Interviewer: The target is UPF0122 protein SAMN02910264_01909 from Eubacteriales, possibly a single domain of it: MREKSVRTDLLLDFYGNLLTPKMRRTCESYYNDDLTLAEIAESEGISRQGVHDTVKRAEKQLEEYEEKLGLLKLFEMQQAKAKIALEHIKSGDTDKAAKELEELIEEM

The starting design is an 87-residue minibinder: SYSPKVRRAAELLRRYARSDDPEEKRRLEAEILEIVRELSEEELDQFVKVIQKLGAIANSPGGTKGLAEAHQVALKAAGAVIQERSQ

Predicted structure:
Amino acid sequence: MREKSVRTDLLLDFYGNLLTPKMRRTCESYYNDDLTLAEIAESEGISRQGVHDTVKRAEKQLEEYEEKLGLLKLFEMQQAKAKIALEHIKSGDTDKAAKELEELIEEM
Amino acid sequence: SYSPKVRRAAELLRRYARSDDPEEKRRLEAEILEIVRELSEEELDQFVKVIQKLGAIANSPGGTKGLAEAHQVALKAAGAVIQERSQ
Repeated sequence: MREKSVRTDLLLDFYGNLLTPKMRRTCESYYNDDLTLAEIAESEGISRQGVHDTVKRAEKQLEEYEEKLGLLKLFEMQQAKAKIALEHIKSGDTDKAAKELEELIEEM
Repeated sequence: SYSPKVRRAAELLRRYARSDDPEEKRRLEAEILEIVRELSEEELDQFVKVIQKLGAIANSPGGTKGLAEAHQVALKAAGAVIQERSQ
């Protein structure tokens, strides 16, 4: 794995309960606790390849959930709308700011 | 509008959210999963919208613990079906 992903941290927040307890613990150790594969392997009493395979399978499952359920995408769209509303406030366009916030509240 | 199956699942989720009876909750959860397994791909897309709306309500100031639990029930049912169909 080239670099640990903020995206995968967020996917674990949305979908971690859909993983098996073992897969969730292994992924949280790797992404949240910043442990190496070797450290996780030693802690869990399995090979480094076994940890790698578990993480890769979990990542695939998390992405499959997001492809269908879209909770992260929805969250990101909500944050983008809030940011736009803030920019309207800064520019003094209170009608546009209010409209963006009303739409955000309706979506929530 | 939503199909009859999706509307039924949504109604059962609302009953789940209001229930204080663990036995009723287990029965409702099983029935919801059975309905979701029978959904077509188009109906599953509709149920995803139900999940998204339920999550928004559960996270609002008017949200309750029951709504948060119902949201998790819906996610688990859809998650099981997504995994079954991805094979």

Where do they meet?

Designer: The binder's third and fourth helices lie against a mostly helical target surface. There, Tyr15, Leu18, Tyr65, Leu69, Leu71 and Leu74 offer hydrophobic packing, while Asn17, Gln61, Glu64 and Lys68 offer polar partners. Every structure and binding outcome here is computed, not measured. Each design is compared with the baseline, the best so far.

Interviewer: The first design has tyrosine in place of Glu41, isoleucine in place of Gln52 and arginine in place of Gln83. On the target, Glu41 forms a salt bridge with Lys68, Gln52 hydrogen-bonds to the Leu69 backbone, and Gln83 to Glu64. Do these swaps leave binding unchanged?

Designer: No, predicted binding falls sharply, and no reliable pose emerges. Isoleucine's side chain cannot hydrogen-bond, which may matter, but any of the swaps could be responsible.

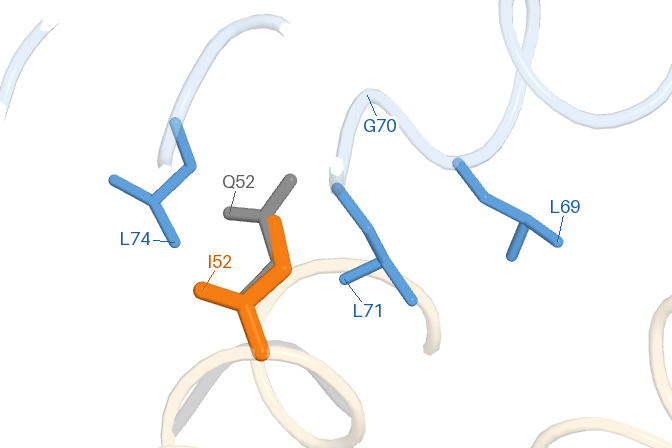
Isoleucine in place of Gln52, overlaid on the baseline pose near target Leu69 and Leu74, with the old side chain gray, the new orange and target residues blue. Dashes in these pictures mark polar contacts in a single prediction; the text counts only contacts that most of the models share.

Interviewer: Next come arginine in place of Gln52, methionine in place of Gln83 and arginine in place of Ser86, which only grazes target Glu64. Can they be regarded as beneficial?

Designer: No, they are predicted to be inconsequential. Arg52, also a hydrogen-bond donor, keeps the backbone bond. Met83 packs against target Gln61, Glu64 and Tyr65, and Arg86 forms a salt bridge with Glu64, perhaps offsetting Gln83's lost hydrogen bond.

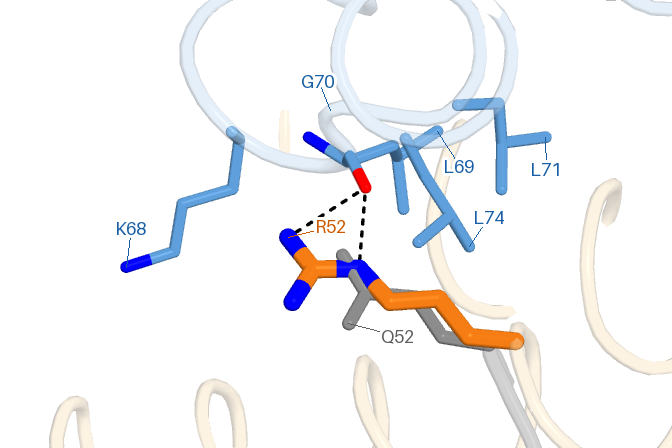
Arginine in place of Gln52, beside target Leu69 and Leu74.

Interviewer: Take glutamate in place of Asp45, glycine in place of Ala56 and isoleucine in place of Leu75. The originals contact target Lys68, Met108 and Leu71, respectively. Keep or drop?

Designer: Drop it; modelled binding suffers badly. Ile75 adds contact with target Leu18, but Gly56 hardly reaches Met108, and both Glu45 and Glu41 lack the salt bridge to Lys68. Binder Ile82 also leaves target Tyr65, suggesting a broader loosening.

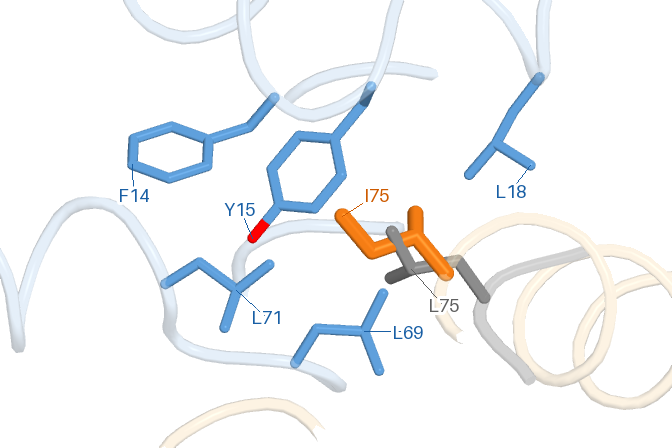
Isoleucine in place of Leu75, near target Leu18 and Leu71.

Interviewer: What about threonine in place of Gln52, phenylalanine in place of Leu75 and tryptophan in place of Ile82, which rests on target Tyr65, Lys68 and Leu69? Stronger than the baseline, or weaker?

Designer: Much weaker by prediction, with no credible pose. The rings may crowd the interface, and threonine may be too short for the backbone bond.

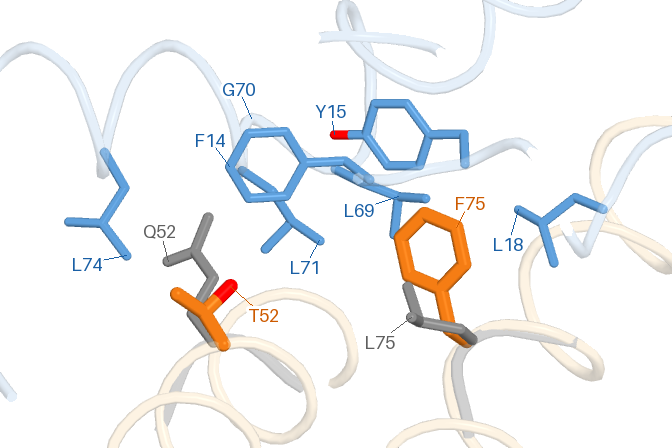
Phenylalanine in place of Leu75 and threonine in place of Gln52, overlaid on the baseline pose near target Leu69 and Leu71.

Interviewer: Now tryptophan in place of Leu44, methionine in place of Ile57 and phenylalanine in place of Gln83. Leu44 lies against target Lys68, Ile57 has no steady contact, and Gln83 meets target Gln61, Glu64 and Tyr65. A stronger or weaker candidate?

Designer: Stronger, the predictions suggest, so these swaps enter the baseline. The contacts don't explain why: both new rings only brush the target, Met57 makes no steady contact, and binder Glu41 and Asp45 lose their salt bridges.

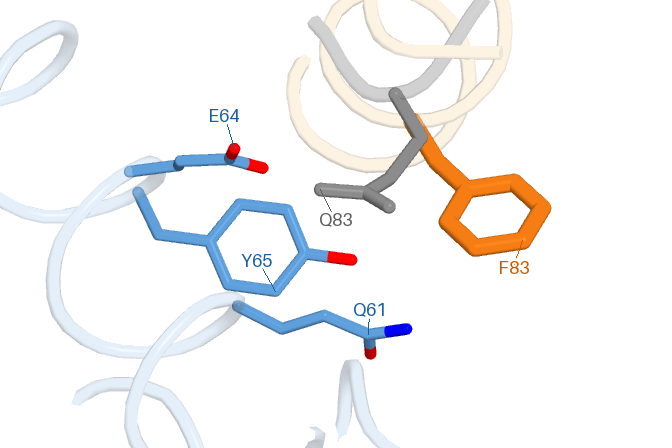
Phenylalanine in place of Gln83, near target Gln61, Glu64 and Tyr65.

Interviewer: Consider valine in place of Ala56, lysine in place of Leu75 and valine in place of Ile82. Ala56 now skims target Met108, Leu75 sits against target Tyr15 and Leu71, and Ile82 packs as before. Does this strengthen or weaken the complex?

Designer: It is predicted to weaken it greatly, leaving no dependable pose. Lysine would bring charge into a hydrophobic patch, and Val82 offers less packing surface.

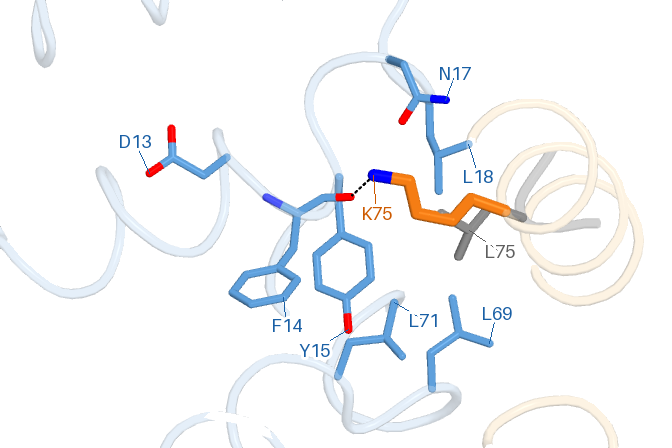
Lysine in place of Leu75, near target Tyr15, Leu18 and Leu71.

Interviewer: Suppose we put glutamine in place of Val48, asparagine in place of Gln72 and methionine in place of Leu75. Val48 touches target Leu69, and Gln72 hydrogen-bonds to target Asn17. Is binding unchanged?

Designer: No, computed binding drops steeply. Met75 keeps leucine's partners, but the shorter Asn72 scarcely reaches Asn17. Gln48 takes over the Leu69 backbone bond, Gln52 turns to target Gln78, and binder Lys76 leaves target Leu18. This rearrangement may be the cost.

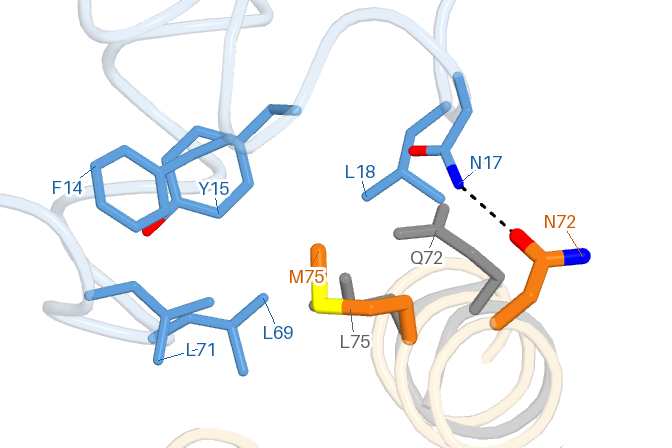
Methionine in place of Leu75 and asparagine in place of Gln72, near target Tyr15, Asn17 and Leu71.

Interviewer: Then there is alanine in place of Gln52, arginine in place of Gly79 and methionine in place of Ser86. Besides its backbone bond, Gln52 touches target Leu71 and Leu74; Gly79 grazes target Leu18 and Tyr65, and Ser86 grazes Glu64. Beneficial?

Designer: No, highly detrimental in the prediction, which settles on no clear pose. Alanine gives up the hydrogen bond, and arginine may not fit where glycine sits.

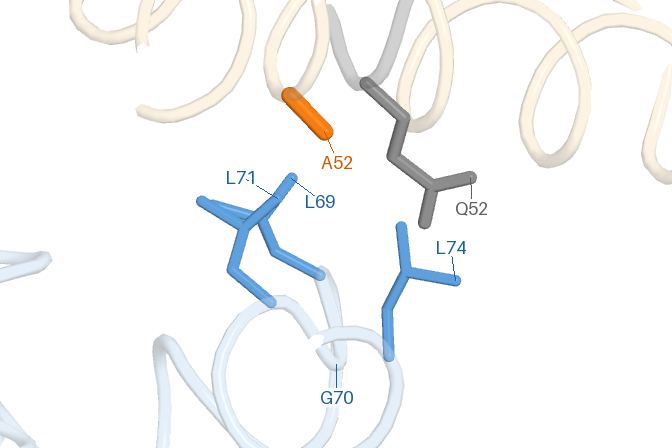
Alanine in place of Gln52, near target Leu69, Leu71 and Leu74.

Interviewer: Would you keep glycine in place of Ala78, glutamate in place of Ile82 and leucine in place of Phe83? Ala78 lightly touches target Leu69, beside Ile82's packing, and Phe83 brushes target Gln61 and Tyr65.

Designer: Drop them; expected binding is far poorer and the pose uncertain. Glu82 would set a charge against hydrophobic surface, and glycine can destabilize a helix.

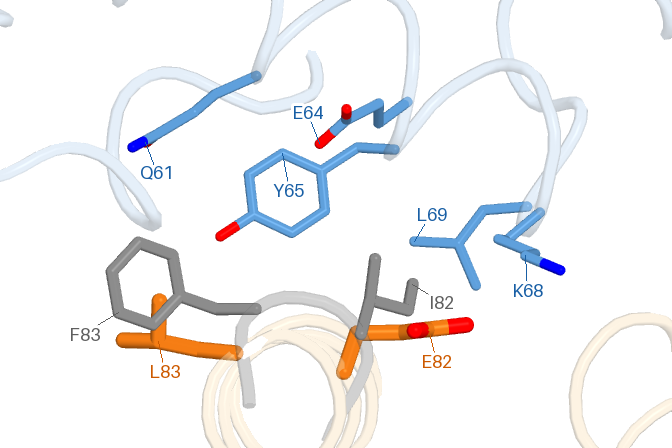
Glutamate in place of Ile82 and leucine in place of Phe83, near target Tyr65, Lys68 and Leu69.

Interviewer: How about alanine in place of Glu34, valine in place of Ile51 and methionine in place of Phe83? Glu34, in the second helix, has no steady target contact, and Ile51 skims target Leu69 and Leu71. Stronger or weaker?

Designer: Neither; it is predicted to bind about equally. Ala34 and Val51 make no steady contact. Met83 settles against target Gln61, Glu64 and Tyr65, and Ala78 against Leu69, but the extra packing brings no evident net gain.

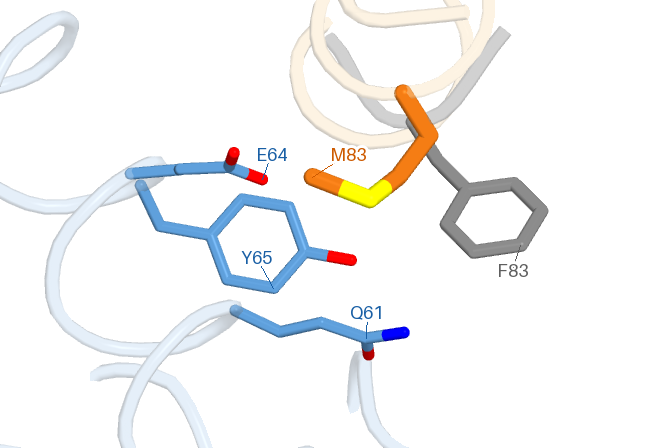
Methionine in place of Phe83, beside target Gln61, Glu64 and Tyr65.

Interviewer: Another design has leucine in place of Ile51, histidine in place of Leu75 and lysine in place of Ile82, the latter pair facing target Tyr15 and Tyr65, respectively. What sort of candidate is it?

Designer: A far weaker one, it seems from modelling, without a trustworthy pose. Both hydrophobic contacts turn polar, and Lys82 might also be repelled by target Lys68.

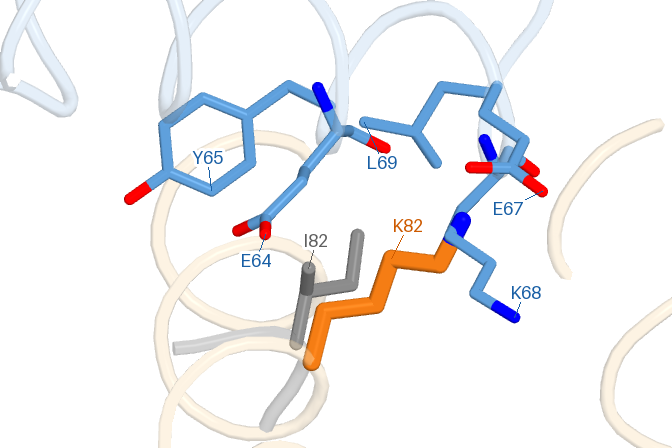
Lysine in place of Ile82, overlaid on the baseline pose near target Tyr65, Lys68 and Leu69.

Interviewer: And glutamate in place of Val48, alanine in place of Leu75 and asparagine in place of Ile82? Together the originals cover target Leu69, Leu71 and both tyrosines. Is the complex strengthened or weakened?

Designer: Severely weakened in the calculations, with no convincing pose. Each swap removes hydrophobic surface, which probably leaves too little to hold the partners together.

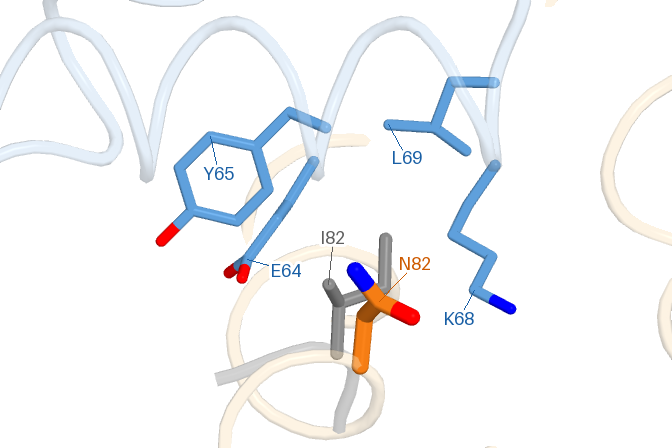
Asparagine in place of Ile82, overlaid on the baseline pose near target Tyr65 and Leu69.

Interviewer: Try phenylalanine in place of Gly79, tyrosine in place of Ile82 and histidine in place of Ser86. Of the originals, only Ile82 packs firmly on the target. Does binding stay the same?

Designer: No, predicted binding goes down, and the pose shifts. Phe79 reaches target Tyr15, Leu18, Tyr65, Lys68 and Leu69, but Tyr82 retains only Lys68 and His86 has no steady partner. The bonds to the Leu69 backbone and from Gln72 to target Asn17 disappear. The added bulk plausibly pushes the helix out of position.

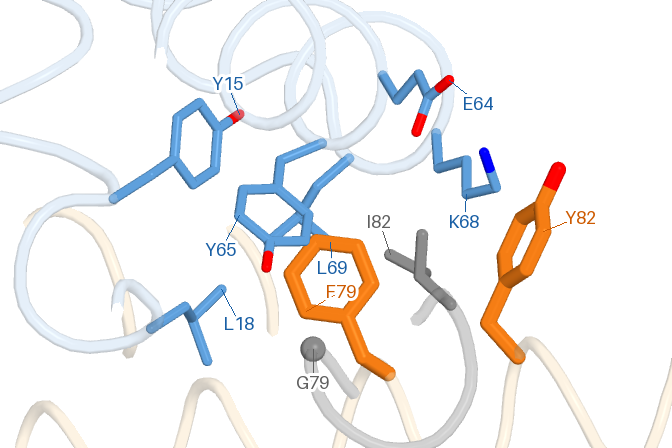
Phenylalanine in place of Gly79 and tyrosine in place of Ile82, near target Leu18, Tyr65 and Lys68.

Interviewer: Is it beneficial to have isoleucine in place of Leu75, arginine in place of Lys76 and aspartate in place of Ile82? Lys76 leans on target Leu18, and the others cover the hydrophobic patch.

Designer: No, it is predicted to be very detrimental, and the pose is unresolved. Short, charged aspartate seems a poor substitute against target Leu69, though isoleucine at 75 also appears in an earlier, much weaker design.

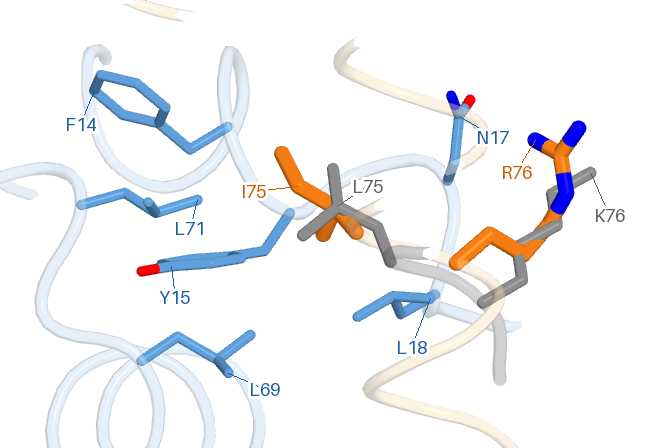
Isoleucine in place of Leu75 and arginine in place of Lys76, near target Tyr15, Leu18 and Leu71.

Interviewer: Next are tyrosine in place of Trp44, glutamate in place of Ala56 and leucine in place of Lys76. Trp44 brushes target Lys68 and Leu69, Ala56 skims Met108, and Lys76 meets Leu18. Keep or drop?

Designer: Drop it; computed binding suffers heavily. With no reliable pose, the contacts offer no explanation.

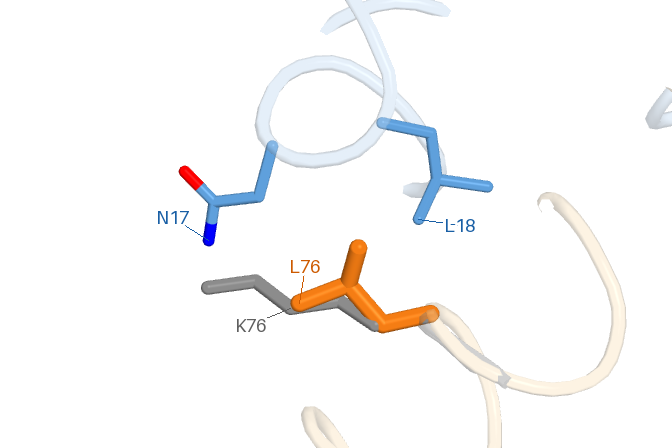
Leucine in place of Lys76, overlaid on the baseline pose near target Asn17 and Leu18.

Interviewer: What of glutamate in place of Gln52, glutamate in place of Gln72 and histidine in place of Ser86? The glutamines bond to the target's Leu69 backbone and Asn17, while Ser86 grazes Glu64. A stronger binder or a weaker one?

Designer: A weaker one by prediction, in a different pose. Glu52 only skims target Leu18, Thr20 and Gln61, Glu72 has no steady partner, and His86 lands on target Phe14 and Phe75. Glutamate lacks glutamine's hydrogen-bond donor, which may explain the move.

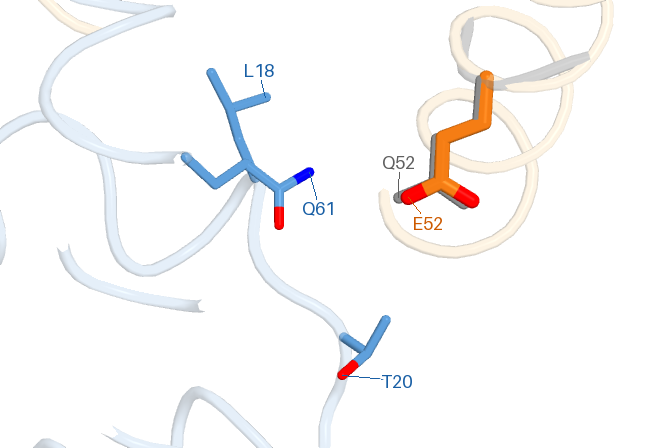
Glutamate in place of Gln52, with the baseline binder superposed on this design's pose, near target Leu18, Thr20 and Gln61.

Interviewer: Consider methionine in place of Val48, tryptophan in place of Gln52 and tyrosine in place of Ile82. All the originals touch target Leu69. Stronger or weaker as a candidate?

Designer: Much weaker, the modelling suggests, with no settled pose. Larger side chains converging on that leucine may overcrowd it.

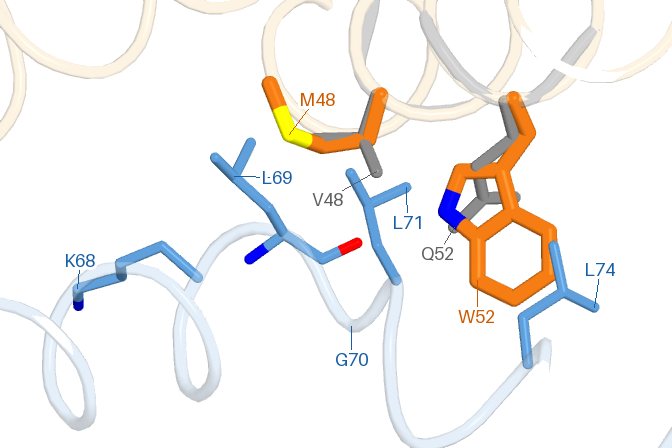
Tryptophan in place of Gln52 and methionine in place of Val48, overlaid on the baseline pose near target Leu69 and Leu74.

Interviewer: Now phenylalanine in place of Trp44, alanine in place of Val48 and methionine in place of Phe83. The old rings only brush the target, while Val48 rests on its Leu69. Does that strengthen or weaken the complex?

Designer: It is predicted to strengthen it, so this becomes the baseline. Phe44, Ala48 and Ala78 all pack against target Leu69, and Met83 against Gln61, Glu64 and Tyr65. Smaller residues at 44 and 48 may allow a closer fit. Met83 also appears in designs with no gain, so it can't take sole credit.

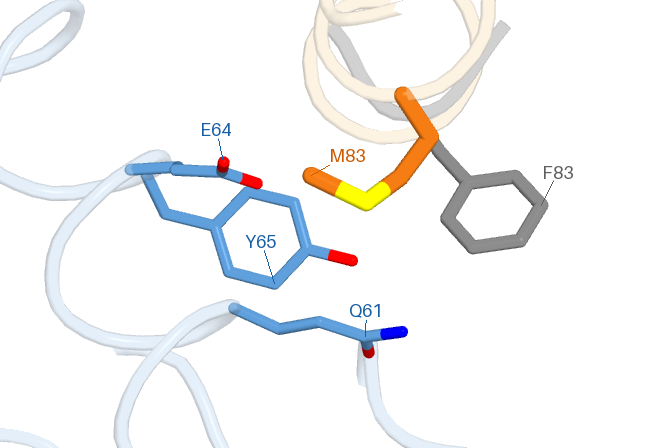
Methionine in place of Phe83, against target Gln61, Glu64 and Tyr65.

Interviewer: Which design is best overall?

Designer: That one, with Phe44, Ala48, Met57 and Met83. It has a confidently modelled interface and better predicted binding than the start: SYSPKVRRAAELLRRYARSDDPEEKRRLEAEILEIVRELSEEEFDQFAKVIQKLGAMANSPGGTKGLAEAHQVALKAAGAVIMERSQ

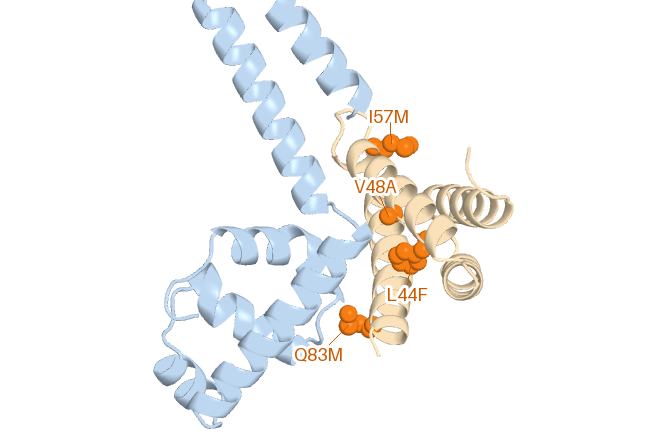
The final complex, with the target pale blue, the binder pale orange and side chains differing from the start as orange spheres.

Interviewer: So what does this target want from a binder?

Designer: The predictions favor a snug hydrophobic fit around target Leu69, from binder Phe44, Ala48, Ala78 and Ile82, with Leu75 against target Tyr15. Every design replacing Leu75 or Ile82 fares worse, though always alongside other swaps.

They also favor a long hydrogen-bond donor at binder position 52 for the Leu69 backbone, glutamine or possibly arginine, plus Gln72 for target Asn17 and Lys76 against target Leu18. Flexible methionine at 83 fits along target Gln61, Glu64 and Tyr65, while salt bridges to target Lys68 appear dispensable. The predictions argue against polar, charged or aromatic residues at binder positions 75 and 82, bulk at 79, and losing the donor at 52.